Side-chain swaps in a minibinder for S-ribosylhomocysteine lyase

The target is S-ribosylhomocysteine lyase from Sphingobacterium.

Target sequence: MYTKEKAKVNSFTVDHTKLKQGIYAKTSSTNTSHLDNYTTYDIRMIRPNSAERMLSPEVMHTLEHCFATEIRTILGDEVIYVGPMGCCTGFYVVLAGTDKTPQDIAVLMKEVLEIILTEGYEVPFQNPVSCGNYTFMDFASSKQACTNFLQLINAAQLDFEYPYIEEN

Starting binder sequence: SEEAREAERLLAEARREFGAAIEEYARRHGGKLDRTMRLAKMVWRRLQRVTEPDAAFRAVRVAKRFRRRLLA

In silico complex, binder last:
Amino acid sequence: MYTKEKAKVNSFTVDHTKLKQGIYAKTSSTNTSHLDNYTTYDIRMIRPNSAERMLSPEVMHTLEHCFATEIRTILGDEVIYVGPMGCCTGFYVVLAGTDKTPQDIAVLMKEVLEIILTEGYEVPFQNPVSCGNYTFMDFASSKQACTNFLQLINAAQLDFEYPYIEEN
Amino acid sequence: SEEAREAERLLAEARREFGAAIEEYARRHGGKLDRTMRLAKMVWRRLQRVTEPDAAFRAVRVAKRFRRRLLA
């Protein structure tokens, strides 16, 4: 519950009991003209608070490497950040600009997932120079997670609109 | 530098070739904004904006890969 003493955090205004696997977007609110706009995309791979609960920490770390590399390979410098959610149910992708819809990101993610699932794909930068814990990985389980999410995209079963908590 | 000149040459070629492939794909598909065209526009925007040599080499490689899909 929000109070006047604590900041209103955008993600905590979402009703996670109603949130499904999906791709969601929140554009920046800029209060000055000197700041460029950006969009934070929520790539929600696990239904929050479900029986499945979470992706394992090893899968989250493996997919961080894969998603960060492959998304930046396609989009280049418009990628500000790609990183795991602390609850282990998905990833955030932060892009410069406001021009891409959640549906555009679903198209991007389908491409990224298909690349990762290509025979012979190797987890990028899995070495002690590039990674702080390079043995903390599980690519086999990561491929299963990719397959599952790709199936939802192909079946048009992703949600794209946040279910916000009711204000009364 | 020699690297910068090579990157500029490769970018000019890639922009010309990818642009032509986008136009041909659009003509064949009636200008529809399908999955392939949405991806192509993402790649095109990056290819048009890149200036640094290292990023240019990577952008050209990605554009060549997606060009094959546009022409398939």

All structures and binding effects here are computed; none is measured.

1. Problem: R38D and R45N replace two arginines on binder helix 2. R38 forms a salt bridge with target D104 and rests against V107, while R45 pairs with target D99 near K100. How do the swaps change predicted affinity? Solution: They probably lower it sharply, and the starting design remains the incumbent, the best so far. No reliable bound arrangement emerges. An aspartate facing target D104 may turn attraction into repulsion, though the two swaps cannot be separated.

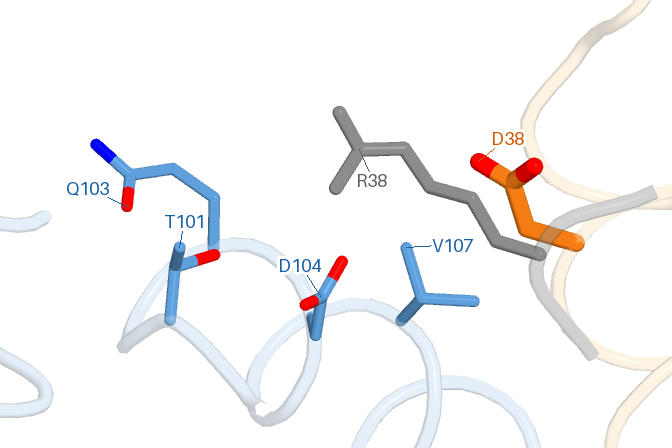
R38D is shown near target D104 and V107, with the old side chain gray, the new one orange and target residues blue. Here and below, any dashes link polar atoms that lie close in one sampled model; the text goes by what most predictions agree on, which may be fewer bonds.

2. Problem: Binder R46, on helix 2, hydrogen-bonds to the backbone of target T73 and touches L75 and G76. Binder F66, on helix 3, lies against target E111. Is predicted binding weaker or stronger with R46N and F66R? Solution: Much stronger, and both swaps enter the incumbent. N46 touches target L75 and R66 forms a salt bridge with target E111, while binder L39 loses contact with target V107. Arginine plausibly suits the acidic partner better than phenylalanine does, but either swap could contribute.

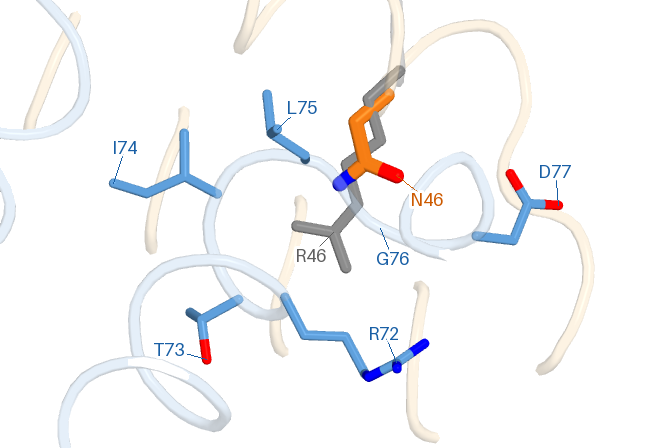
R46N is shown beside target T73, L75 and G76.

3. Problem: Binder L39, on helix 2, sits against target E111. True or false: L39K is expected to cost the binder some binding. Solution: True; the predicted loss is large, and the incumbent stays. The variant cannot be placed on the target with confidence. Although lysine might pair with E111, target V107 and L108 are also nearby, and burying a charge beside them may be costly.

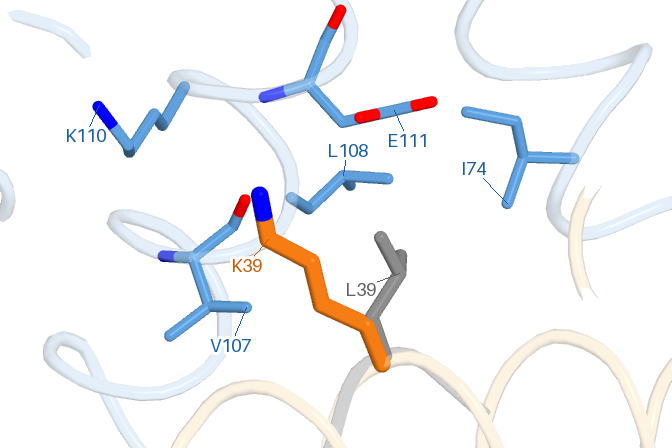
L39K is laid onto the earlier design's pose, near target V107, L108 and E111.

4. Problem: On binder helix 2, R38 pairs with target D104 and touches V107, while V43 only grazes target I74. How do R38T and V43W change predicted affinity? Solution: They probably lower it greatly, so neither is kept. No dependable complex is modelled. Tryptophan may be too bulky for the space beside I74, and threonine gives up a salt bridge, but their shares of the loss are unknown.

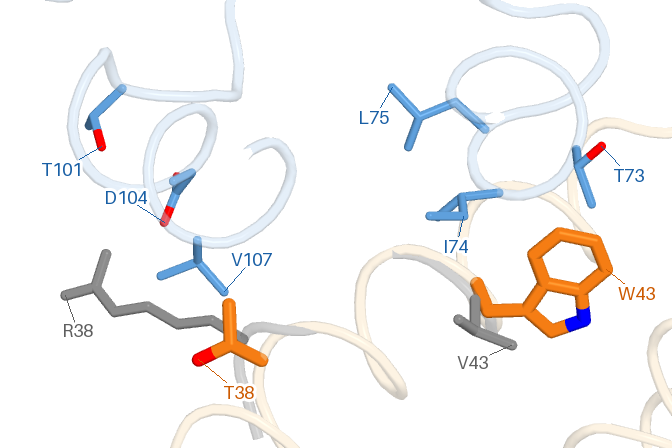
R38T and V43W are shown with target I74, D104 and V107.

5. Problem: Binder N46 touches target L75, and binder R66 pairs with target E111. Weaker or stronger in the prediction: the binder with N46L and R66N? Solution: Far weaker, and the incumbent stands. The binder docks differently, with L46 against target K100 and N66 hydrogen-bonded to the backbone of target I74. Removing a polar group and a charge together may undermine the earlier arrangement.

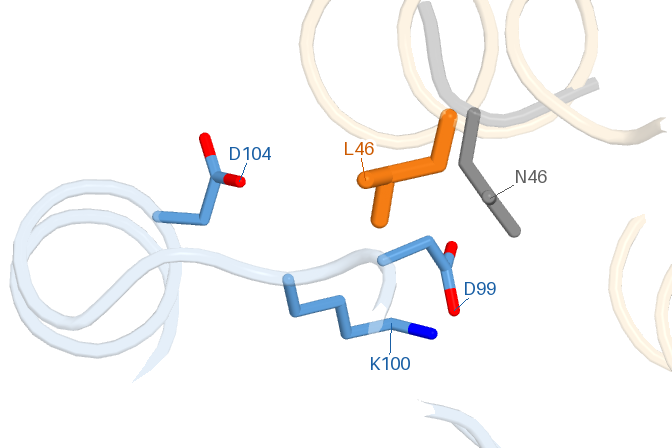
N46L is shown near target D99, K100 and D104, with the old binder laid onto the new pose.

6. Problem: Binder R49, on helix 2, forms a salt bridge with D77 in a target loop. True or false: R49N would reduce predicted binding. Solution: False; it stays about the same, and the swap is not kept. N49 makes no lasting contact with the target. The bridge seems to add little, perhaps because water competes for both charges.

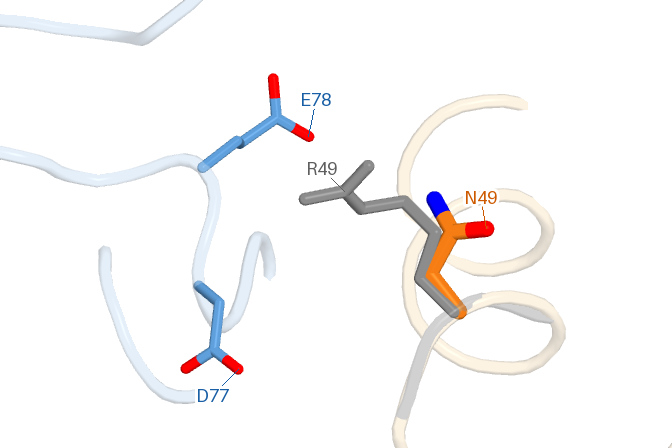
R49N is shown with target D77 and E78.

7. Problem: On binder helix 2, R35 lies against target V107 close to the positive K110, and L39 touches target E111. What do R35V and L39Y do to predicted affinity? Solution: They probably lower it steeply, leaving the incumbent in place. The variant finds no convincing position on the target. Tyrosine may crowd a space that fits leucine, which would agree with the sensitivity of position 39 in trial 3, but R35V may also matter.

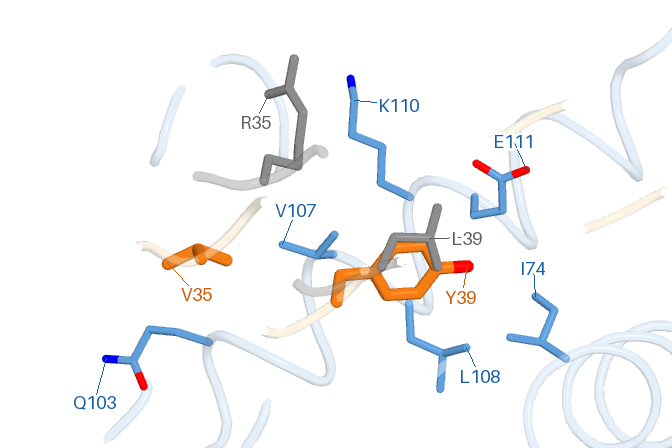
L39Y and R35V are shown among target V107, L108, K110 and E111.

8. Problem: R35A shortens the same binder arginine that sits by target V107 and K110. Is modelled binding weaker or stronger? Solution: Stronger, and this variant becomes the incumbent. A35 still touches target V107. The likely benefit is that alanine preserves this contact without holding a positive charge next to K110.

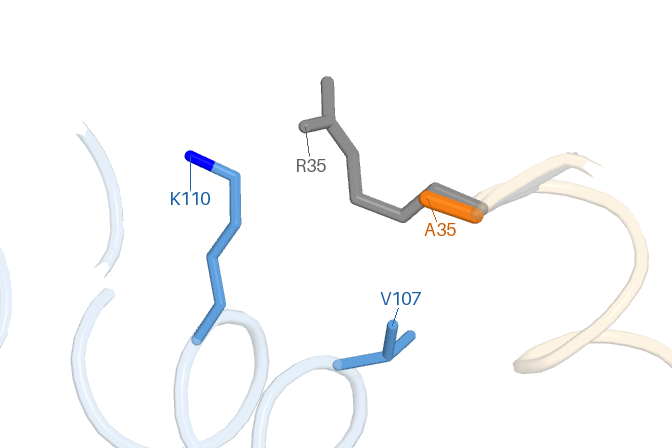
R35A is shown beside target V107 and K110.

9. Problem: Binder A35 touches target V107, while binder A59, on helix 3, has no regular partner on the target. True or false: A35D with A59L would cost some predicted binding. Solution: False; the predicted gain is large, and both swaps carry forward. D35 stays against target V107, and L59 reaches target T73. Binder N46 adds a hydrogen bond to the T73 backbone and a contact with target I74. Binder R45 leaves target D99 and K100 to pair with D77, and binder R38 loses contact with target V107. Leucine may fill a gap, and aspartate may suit the vicinity of target K110, although no salt bridge appears there. Neither swap is tested alone.

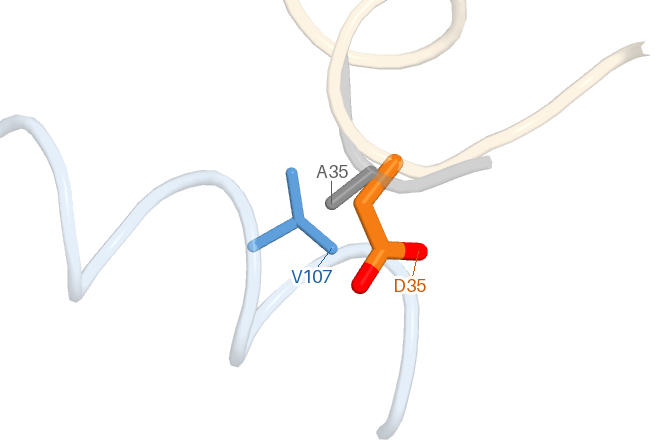
A35D is shown with target V107.

10. Problem: Binder R38 forms a salt bridge with target D104. How does R38V change predicted affinity? Solution: It probably leaves it about unchanged, so the incumbent keeps R38. V38 nestles against target D104 and V107, and this packing may make up for the missing charge pair.

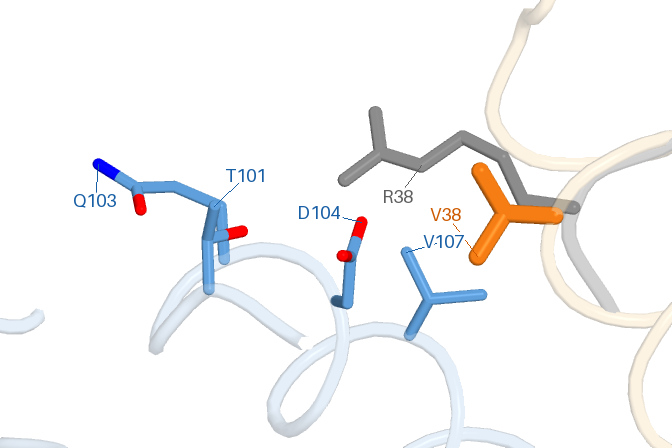
R38V is shown next to target D104 and V107.

11. Problem: On binder helix 3, R58 lies against target T69 and T73 and hydrogen-bonds to the latter, while R65 bridges to target E111 and E114. Is binding predicted to be weaker or stronger with R58Q and R65L? Solution: Weaker, and both swaps are dropped. Q58 only brushes target T73, and L65 holds no steady contact. Binder L59 and V62 lose target T73 and I74, respectively. Binder R45 moves from target D77 back to D99 and K100, while binder N46 gains a hydrogen bond to the backbone of target I74. Together the swaps seem to loosen the hold of helix 3.

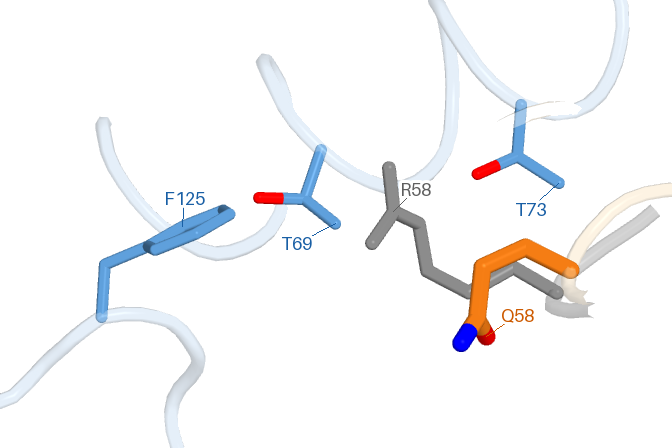
R58Q is shown with target T69, T73 and F125.

12. Problem: Binder R69, near the end of helix 3, pairs with target E114. True or false: R69M would sacrifice some computed binding. Solution: False; predicted binding is roughly retained, and the incumbent is unchanged. M69 has no persistent target contact, which suggests that this salt bridge is dispensable, possibly because binder R65 also pairs with E114.

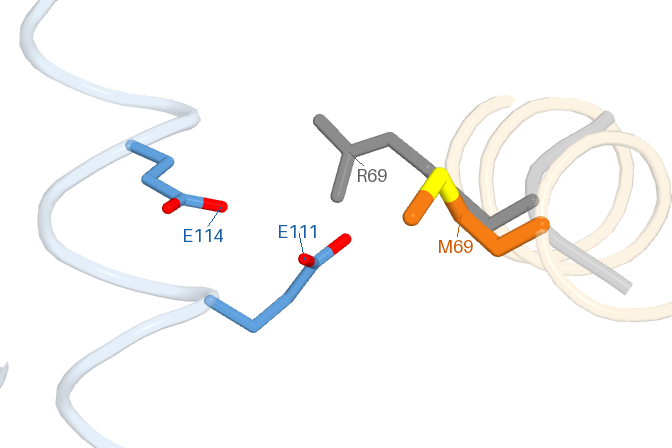
R69M is shown near target E111 and E114.

13. Problem: Binder R66 lies against target E111 and forms a salt bridge with it. How does R66M affect predicted affinity? Solution: Probably very little, and R66 stays. M66 makes no steady contact, but binder R69 picks up target E111 and binder R65 hydrogen-bonds to target T118. The neighboring arginines appear to compensate.

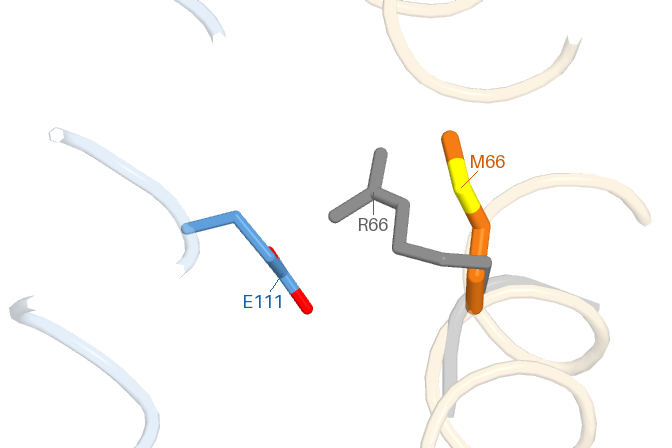
R66M is shown with target E111.

14. Problem: Binder N46 hydrogen-bonds to the backbone of target T73 and touches I74 and L75. Weaker or stronger, as modelled: the binder with N46T? Solution: Neither, so N46 remains. T46 touches the same two target residues and hydrogen-bonds to the backbone of I74 instead. Either compact polar side chain seems able to serve here.

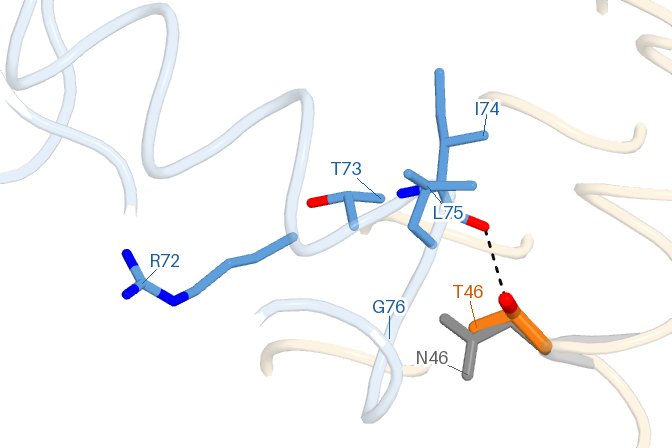
N46T is shown beside target T73, I74 and L75.

15. Problem: Binder E3, on helix 1, has no steady target contact, while binder R66 touches and pairs with target E111. True or false: E3L with R66V would weaken predicted binding. Solution: False; it holds about level, and neither swap is adopted. L3 also lacks a partner, and V66 only skims target E111. Binder V62 gains target I115 and binder R69 gains a bridge to E111, while binder R65 loses its bridge to target E114. As in trial 13, R69 may cover for R66.

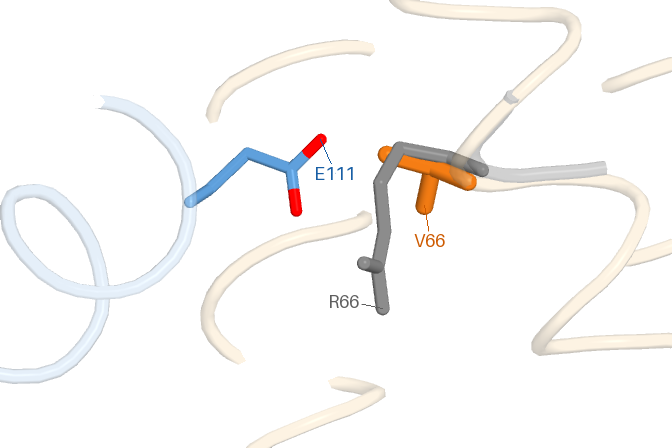
R66V is shown near target E111.

16. Problem: R38N replaces the binder arginine that pairs with target D104. How does it change expected affinity? Solution: It probably leaves it much the same, and the incumbent stays. N38 hydrogen-bonds to D104, apparently an adequate substitute for the salt bridge.

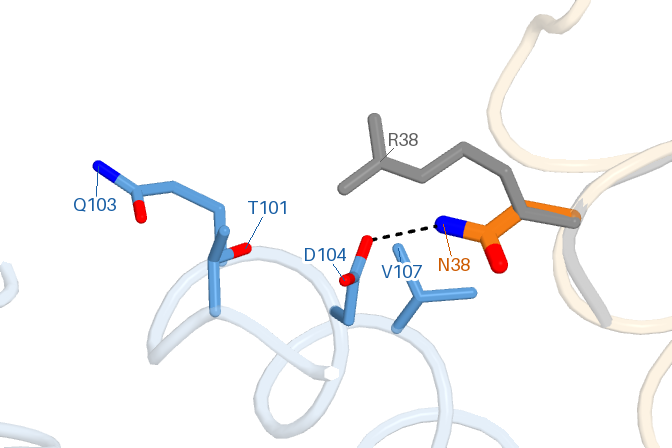
R38N is shown with target Q103, D104 and V107.

17. Problem: On binder helix 2, M42 sits among target L75, K100, D104 and L108, and R49 pairs with target D77. Is predicted binding weaker or stronger with M42Y and R49N? Solution: Weaker, and neither is kept. Y42 retains only target L75 and K100, and binder N46 no longer lies against target I74 and L75. R49N alone has little effect on an earlier incumbent in trial 6, so M42Y is the likelier cause. A rigid ring may fit poorly where methionine can bend.

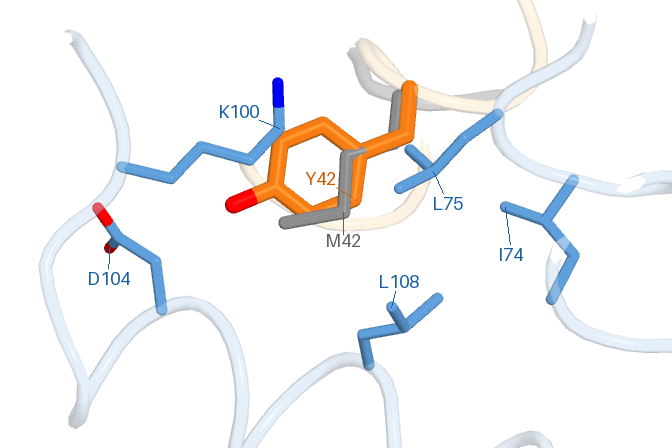
M42Y is shown among target L75, K100, D104 and L108.

The best design overall is the incumbent from trial 9, which is predicted to bind far better than the start. It differs from the start by R35D, R46N, A59L and F66R.

Final binder sequence: SEEAREAERLLAEARREFGAAIEEYARRHGGKLDDTMRLAKMVWRNLQRVTEPDAAFRLVRVAKRRRRRLLA

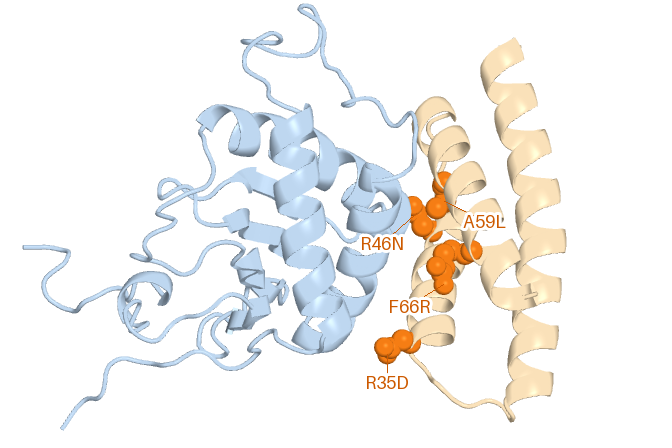
The whole final complex is shown with the target pale blue, the binder pale orange and side chains that differ from the start as orange spheres.

On binder helix 2, the predictions favor nonpolar, nonaromatic side chains in the middle of the interface: L39 against target E111, and M42 reaching target L75 and L108. Binder position 46 suits asparagine or threonine, which can hydrogen-bond to the target backbone. Position 35 favors a short side chain without positive charge near target K110. Position 38, facing target D104, accepts arginine, valine or asparagine.

On helix 3, the favored design sets L59 and V62 against target T73 and I74, with R58 at target T69 and T73 and R65 at target E111 and E114. The salt bridges from binder R49, R66 and R69 can each be given up singly at little predicted cost.

The predictions argue against lysine at binder position 39, arginine at 35, replacing R58 and R65 together, and probably tyrosine at 42. Aspartate at 38, tyrosine at 39, tryptophan at 43 and the combination of L46 with N66 also look unfavorable, though that evidence comes only from paired swaps.